User: How does this starting antibody Fv sit on the bacterial transcriptional regulator BolA?

Target: MTTTTTRKDSIQSKLLHALAPVHLDVENESRMHSVPVGSETHFKVLVVSEAFRGLSPVERHRRVNEILREEFRAGLHALTIRAMTPDEWERQGGAGFQSPACLGGSKADPGAKSG

Starting design: VH: EVQLVESGGGLVQPGGSLRLSCAASGFTFSDSEMHWVRQAPGKGLEWVASIDPYSRKTYYADSVKGRFTISADTSKNTAYLQMNSLRAEDTAVYYCARTEVPEWGQPIIYYWGQGTLVTVSS VL: DIQMTQSPSSLSASVGDRVTITCRASQSIFSFLAWYQQKPGKAPKLLIYSASTLQSGVPSRFSGSRSGTDFTLTISSLQPEDFATYYCQQSFSYPYTFGEGTKVEIK

Co-folded model of the target and the binder:
């Protein structure tokens, strides 16, 4: 019996194969956008790989987009990409999907922020 | 705020040389690509060259390969376009531009300078 | 190289008209397309990126769409400040290429 492969699974598989990352997070964020319910059009990726050494942020972004070109053909519309080398990731304290301007995945109500 | 200011344009004879500068401020210069895009009088936009200041990789339009050199000085937040063997068809306003990486999607040329005019005339 | 064929080269329209401008890529660029507006003597201004995503601060009367290698910029109700030249640009691969431009003029 074969299971249905989601776009999340396909993205994970392709990035694992192409970049051999030491850390990889893939999250479907489509429902945060004006798209039909159940869409697989918007994804956030955090990928930590030695393969990014010597590449600028723009070059890393393009490398990830190229690896995923069949996904773009099949309906992937947009990515948020955090691509870093292992030592860059360690300097950031092993940060996950958190970005300074775009944290949307909090378990808590945004209004419950102490402060 | 991000600002791009071009300089170095002027009148030059065919076969001559000119160096354009693009002083950038308001961002970490090494994070993204810088571009030169030109527009001949009454004509459309033509991409000329790009550099990634981090990796130093450079890219050129076929029309300028071998004659133009893009470079960057990250300590000065400045990109340059060295233009050699200039021809009349190089006459244009030259814009400096910078790629921004949006939250969603792909890198995109977002910030533009006001342009500097290069006139190549005999 | 990827050629971007933009049409029409010019059009005349009245305030309030619906305006449609098209670009065709010579090969697949997926959604790696931007639309720019340029007024005389000014630098281009980004309107749409990723084929259909409206840039912040751009009026909602602007929209973009993609069907395969065909891309469309639509202005739903033309305003006086929209008389300008519009360019598409692909950013999928170097060399980056622009369409030839569409001048939108007062009828």
């Amino acid at each position: 019996m074969t299971t249905t492969t989601t776009r999340k699974d396909s993205i994970q598989s392709k990035l694992l194969h192409a970049l051999a990352p030491v850390h990889l997070d893939v999250e479907n964020e489509s429902r945060m956008h004006s798209v039909p319910v159940g869409s697989e059009t918007h994804f956030k990726v955090l990928v930590v790989s030695e393969a990014f050494r010597g590449l600028s942020p723009v070059e890393r972004h393009r490398r990830v987009n190229e690896i995923l070109r069949e996904e773009f053909r099949a309906g992937l519309h947009a990515l948020t990409i955090r691509a870093m080398t292992p030592d860059e990731w360690e300097r950031q304290g092993g940060a996950g999907f958190q970005s300074p301007a775009c944290l949307g995945g909090s378990k808590a109500d945004p209004g419950a922020k102490s402060g | 705020e991000v600002q791009l200011v071009e300089s170095g344009g002027g009148l030059v004879q065919p076969g001559g040389s000119l160096r354009l500068s693009c002083a950038a401020s308001g961002f970490t210069f090494s994070d993204s690509e810088m571009h030169w895009v030109r527009q001949a009088p009454g004509k459309g936009l033509e991409w000329v060259a790009s550099i990634d200041p981090y990796s130093r990789k450079t890219y050129y339009a076929d029309s300028v390969k071998g004659r133009f050199t893009i470079s960057a000085d990250t300590s000065k937040n400045t990109a340059y376009l060295q233009m050699n063997s200039l021809r009349a068809e190089d006459t244009a306003v030259y814009y400096c531009a910078r790629t921004e990486v949006p939250e969603w999607g792909q890198p995109i040329i977002y910030y533009w300078g006001q342009g500097t005019l290069v006139t190549v005339s005999s | 190289d990827i050629q971007m064929t933009q049409s029409p080269s010019s059009l005349s329209a009245s305030v309030g008209d619906r305006v449609t401008i098209t670009c065709r890529a010579s090969q697949s660029i997926f959604s790696f397309l931007a639309w720019y507006q340029q007024k005389p003597g000014k630098a281009p201004k980004l309107l749409i990126y990723s084929a259909s995503t409206l840039q912040s601060g751009v009026p909602s009367r602007f929209s973009g769409s993609r069907s395969g290698t065909d891309f469309t910029l639509t202005i739903s109700s033309l305003q006086p400040e929209d008389f300008a030249t519009y360019y598409c640009q692909q950013s999928f691969s170097y060399p980056y290429t622009f369409g030839e431009g569409t001048k939108v003029e007062i009828k």

Advisor: The heavy chain (HC) and light chain (LC) both make contact. Numbering is sequential along each chain, and residues without a chain label are BolA's. All structures and outcomes here are computed predictions, not laboratory measurements.

HC Trp104 nestles among Glu29, His33, His42, Phe43 and residues 78–80, while the backbones of HC Glu103 and HC Gly105 hydrogen-bond to Thr80 and Leu79. HC Glu33 forms a salt bridge with Arg62, which also hydrogen-bonds to LC Tyr96. LC Phe30 and LC Phe32 lie against the helical surface around Phe72.

User: What happens with HC Y54W/G105P/P107E?

Advisor: This candidate is predicted to be severely damaging, with no reliable pose. Originally, HC Tyr54 covers residues 54–56, HC Gly105 bonds to His61 and Leu79, and HC Pro107 rests on Val58 and His61. Proline lacks an amide hydrogen and could break the backbone pairing, though no swap is isolated.

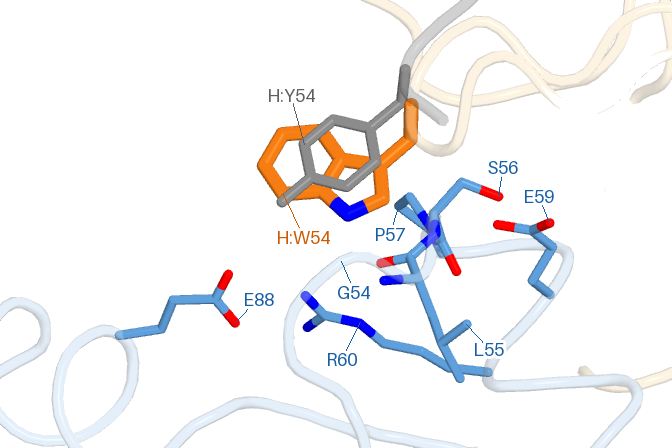
HC Y54W laid onto the earlier pose near Gly54, Leu55 and Ser56, with the old side chain gray, the new orange and target residues blue. Each close-up shows one of several predicted models, with close polar atoms joined by dashes; some don't hold up in repeat predictions, and the text doesn't count them.

User: And LC S52Y/Y94V/Y96I?

Advisor: These swaps are predicted to be tolerated, leaving the working design unchanged. LC Tyr52 loses a faint contact with His77, LC Val94 still grazes Arg62, and LC Ile96 gives up the Arg62 hydrogen bond. In the shifted pose, HC Gln106 bonds to Asn65, which may compensate.

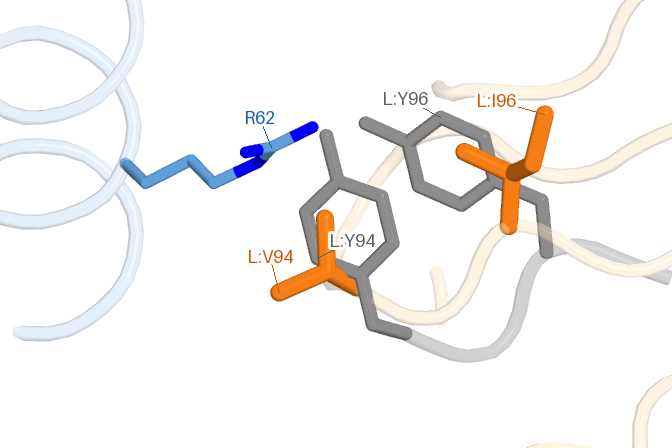
LC Y94V/Y96I beside Arg62.

User: What about HC E33D/Q106R?

Advisor: The prediction is heavily damaging, and the binder cannot be placed confidently. Aspartate keeps the charge of HC Glu33 but may be too short for Arg62. HC Gln106 only brushes His61 and Asn65, where a larger arginine might crowd the interface.

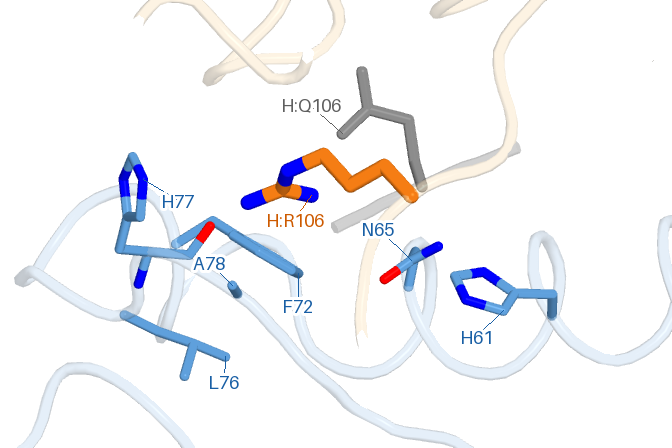
HC Q106R laid onto the earlier pose near His61 and Asn65.

User: How does HC E100S/Y111N fare?

Advisor: It is predicted to be advantageous and becomes the working design. Neither old residue has a steady contact, whereas HC Ser100 meets Asp109 and HC Asn111 grazes Ala108. The pose shifts, bringing HC Pro102 onto Pro110 and HC Tyr110 onto Asp109, although HC Gly105 loses its His61 bond. Removing a negative charge plausibly lets Asp109 approach.

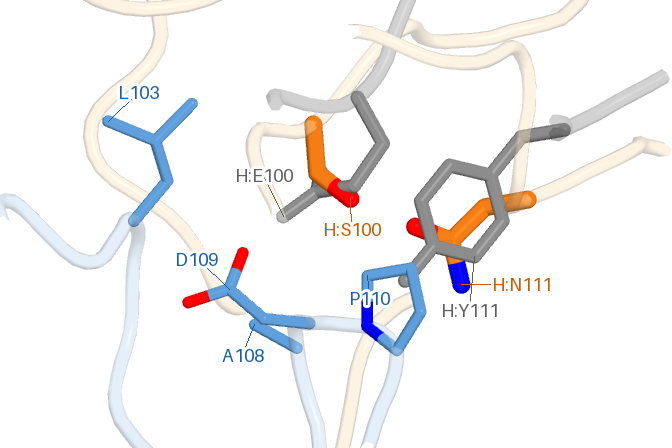
HC E100S/Y111N with Ala108, Asp109 and Pro110.

User: What of HC R56G with LC F92L/Y94N?

Advisor: This set is predicted to be advantageous too, and carries forward. HC position 56 has no steady contact either way, LC Leu92 gains a light touch on Arg69, and LC Asn94 loses one on Arg62. The benefit may be indirect: HC Gly105 regains its His61 bond, and HC Pro107 and LC Tyr96 settle against Arg62.

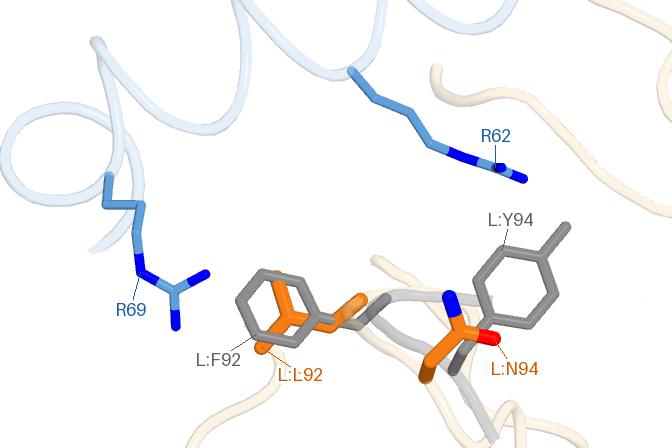
LC F92L/Y94N near Arg62 and Arg69.

User: And HC Y110N with LC Y96F?

Advisor: The pair is predicted to be damaging and is dropped. HC Tyr110 lies across residues 108–110, contacts that asparagine loses. LC Phe96 stays against Arg62 but lacks the hydrogen-bonding hydroxyl, and HC Pro107 leaves Arg62 as the pose moves. Since an earlier candidate tolerates losing that bond, the HC swap may matter more.

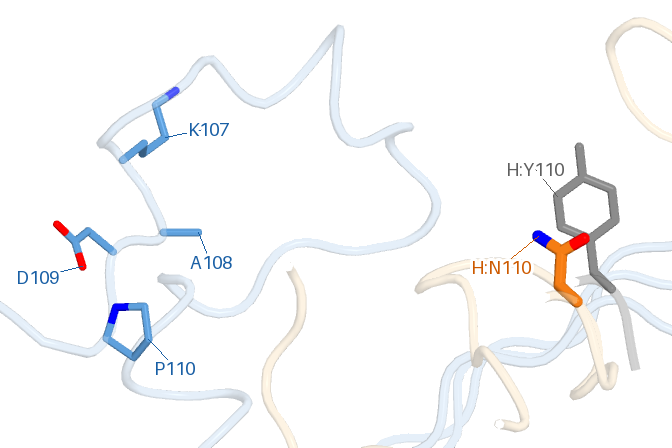
HC Y110N beside Ala108, Asp109 and Pro110.

User: What does HC G26S/S55F with LC F30Y do?

Advisor: It is predicted to be very damaging, leaving no dependable pose. In the working design, HC Gly26 has no steady contact, HC Ser55 hydrogen-bonds to Glu59, and LC Phe30 rests on Phe72 and Arg73. Replacing the small hydrogen-bonding serine with bulky phenylalanine is one possible cause.

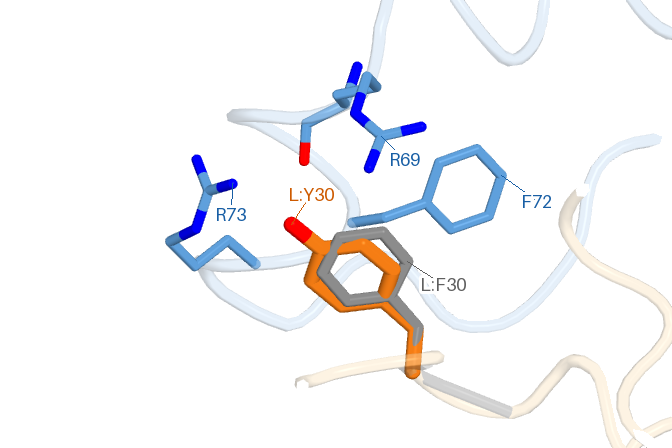
LC F30Y laid onto the earlier pose near Arg69, Phe72 and Arg73.

User: How about HC S100R/V101A with LC F32E?

Advisor: A strongly damaging result is predicted, again without a trustworthy pose. The swaps replace HC Ser100, now bonded to Asp109, trim HC Val101 where it meets Val58 and His61, and put a charge where LC Phe32 covers Asn65 and Phe72. Lost nonpolar packing could contribute on both chains.

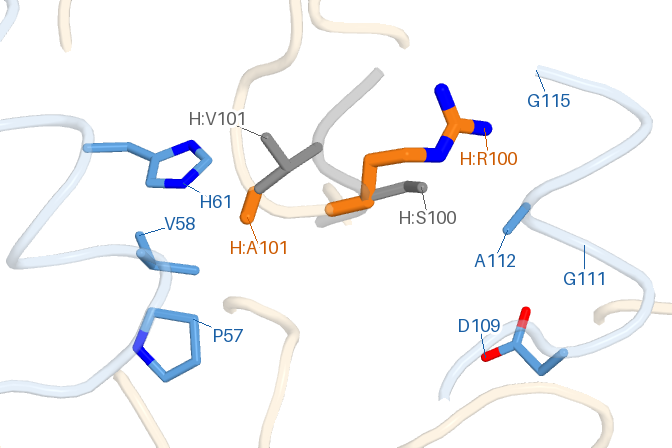
HC S100R/V101A with Val58, His61 and Asp109.

User: And HC Y54D/E103D with LC F30Y?

Advisor: This candidate is predicted to be severely damaging. HC Asp54 loses the tyrosine's contacts with residues 54–56, HC Asp103 loses the backbone bond to Thr80, and HC Asp52 no longer rests on Glu59. LC Tyr30 retains Phe72 and Arg73, so the two new aspartates seem the likelier causes.

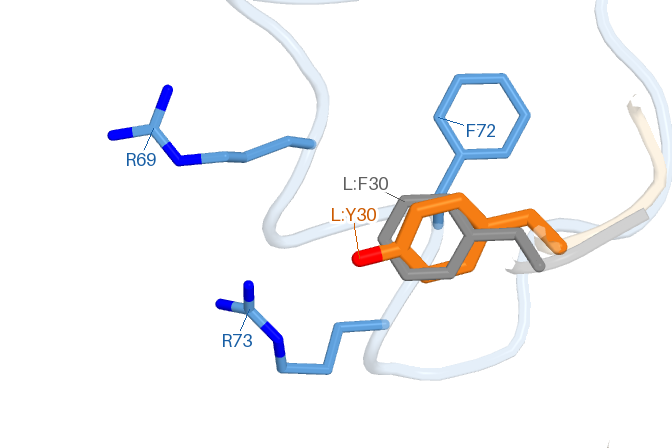
LC F30Y beside Arg69, Phe72 and Arg73.

User: What comes of HC S30D/P53L/Y54R?

Advisor: These swaps are predicted to be advantageous and join the working design. In a shifted pose, HC Arg54 releases Gly54, keeps Leu55 and Ser56, and gains a salt bridge to Glu88, despite the like charge of nearby Arg60. HC Asp30 loses a faint Ser56 contact, and HC position 53 still has no steady partner. The bridge is a plausible but unisolated explanation.

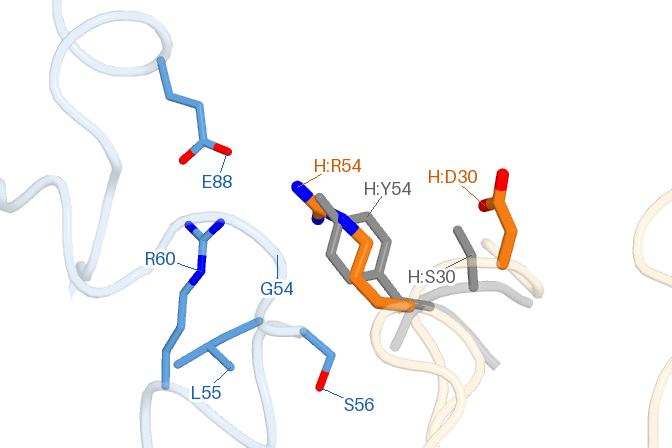
HC S30D/Y54R with Leu55, Ser56, Arg60 and Glu88.

User: What about HC E33P with LC L54P?

Advisor: Together they are predicted to be highly damaging, and no convincing pose emerges. HC Glu33 touches Val58 and pairs with Arg62, a salt bridge proline cannot make. LC Leu54 has no steady contact, but either proline could distort the binder's backbone.

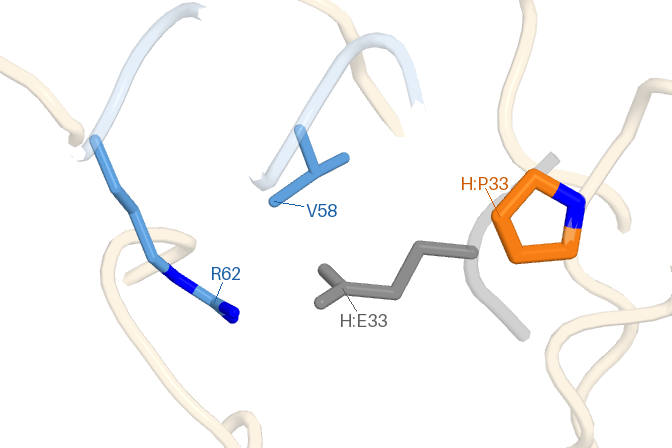
HC E33P near Val58 and Arg62.

User: And HC W104Y with LC F30Y?

Advisor: This pair is predicted to be tolerated, but is not kept. HC Tyr104 preserves the tryptophan's contacts and hydrogen-bonds to Glu29. LC Tyr30 keeps its packing and bonds to Arg73, while the shifted pose links the LC Ser50 backbone to His77. The extra bonds bring no net gain, perhaps because polar groups must shed water to form them.

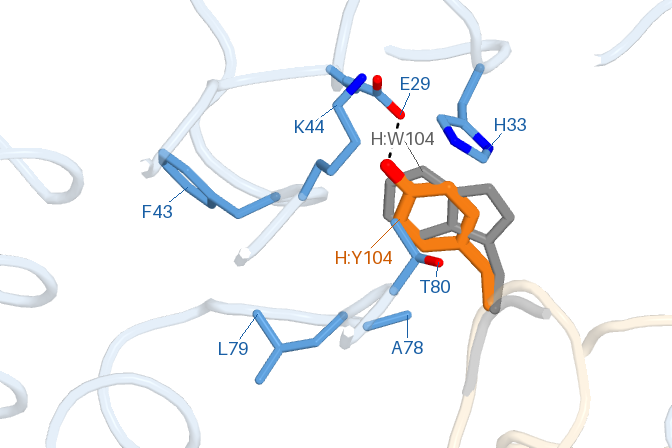
HC W104Y among Glu29, His33, Phe43 and Leu79.

User: How does HC S100F with LC F30Q/Y96Q do?

Advisor: It is predicted to be badly damaging. HC position 100 now lacks steady contacts with either side chain. LC Gln30 keeps Phe72 but loses Arg73, and LC Gln96 merely skims Arg62. As the pose moves, HC Gly105 loses Leu79 and LC Phe32 loses Phe72, suggesting that the replaced rings help seat the wider interface.

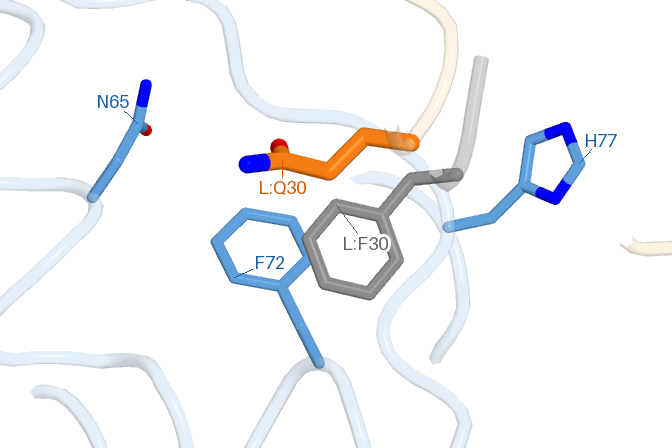
LC F30Q near Asn65, Phe72 and His77, with the old binder laid onto the new pose.

User: What about LC F30P/S31R/L92F?

Advisor: The predicted effect is neutral, so the working design stands. The pose shifts, yet LC Pro30 still meets Phe72 and Arg73, suggesting that aromaticity is optional there. LC Arg31 trades a hydrogen bond to the His77 backbone for packing, and LC Phe92 sits more fully on Arg69.

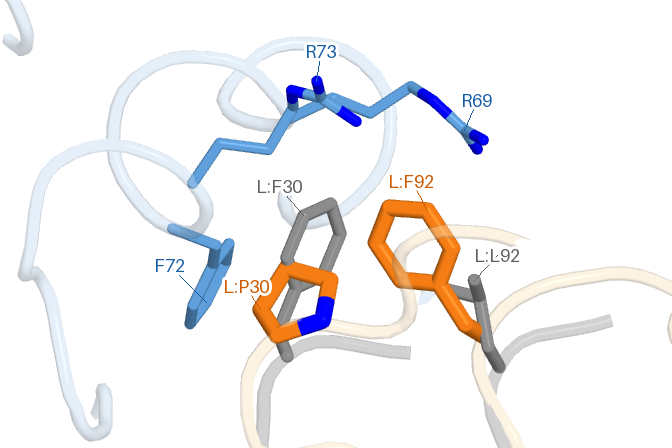
LC F30P/L92F with Arg69, Phe72 and Arg73.

User: And HC D52W/Q106K with LC F32Y?

Advisor: This combination is predicted to be severely damaging, with no reliable placement. HC Asp52 bonds to Ser56 and lies against Glu59, where tryptophan may not fit. The other swaps alter the light touch of HC Gln106 on Asn65 and the ring that LC Phe32 sets against Asn65 and Phe72, so the cause is uncertain.

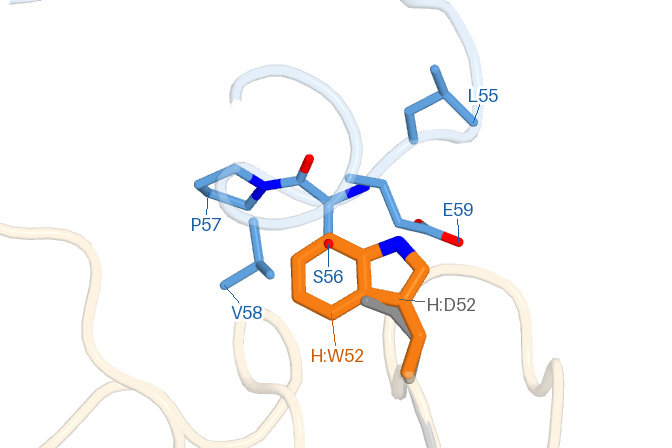
HC D52W laid onto the earlier pose near Ser56 and Glu59.

User: What happens with HC R54K and LC F30W?

Advisor: They are predicted to be tolerated, and are not adopted. In a shifted pose, HC Lys54 covers residues 54–56, losing both the Glu88 bridge and the proximity to Arg60. LC Trp30 adds Arg69 to its contacts. These changes may offset one another.

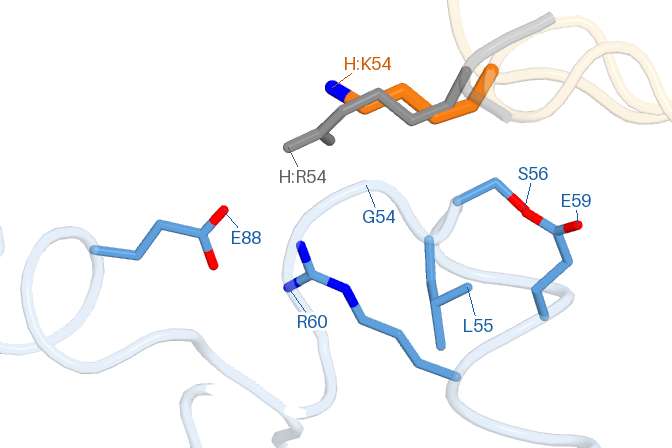
HC R54K with Leu55, Ser56, Arg60 and Glu88.

User: Which design is best overall?

Advisor: The one carrying HC S30D/P53L/Y54R/R56G/E100S/Y111N and LC F92L/Y94N, which is predicted to be far better than the start and has a confidently modelled interface.

Final design: VH: EVQLVESGGGLVQPGGSLRLSCAASGFTFDDSEMHWVRQAPGKGLEWVASIDLRSGKTYYADSVKGRFTISADTSKNTAYLQMNSLRAEDTAVYYCARTSVPEWGQPIIYNWGQGTLVTVSS VL: DIQMTQSPSSLSASVGDRVTITCRASQSIFSFLAWYQQKPGKAPKLLIYSASTLQSGVPSRFSGSRSGTDFTLTISSLQPEDFATYYCQQSLSNPYTFGEGTKVEIK

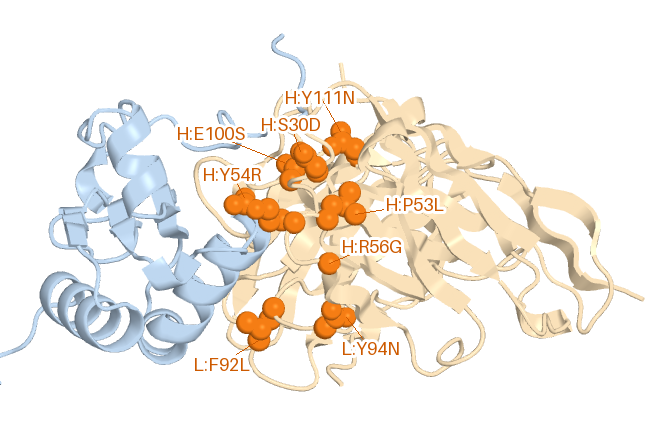
The whole final complex, with BolA pale blue, the binder pale orange and side chains that differ from the start as orange spheres.

User: What does this target want from a binder?

Advisor: The predictions favor an aromatic residue at HC 104, tryptophan or tyrosine, flanked by HC Glu103 and HC Gly105 for backbone bonds to Thr80 and Leu79. They favor nonpolar HC Val101 and HC Pro107 against Val58 and His61, HC Glu33 opposite Arg62, and small polar residues at HC 52 and 55. HC 54 does best with a long positive side chain, while serine at HC 100 and tyrosine at HC 110 appear to suit BolA's tail. Around Phe72, they favor keeping LC Phe32 and a ring at LC 30, aromatic or proline. LC Tyr96 suits Arg62 but can be replaced in some settings.

Candidates fare poorly when they shorten the contacting glutamates, put proline at HC 33 or 105, add bulk at HC 52, 55 or 100, or place an acid at HC 54, HC 107 or LC 32. Because every candidate combines swaps, these preferences for individual positions remain inferences.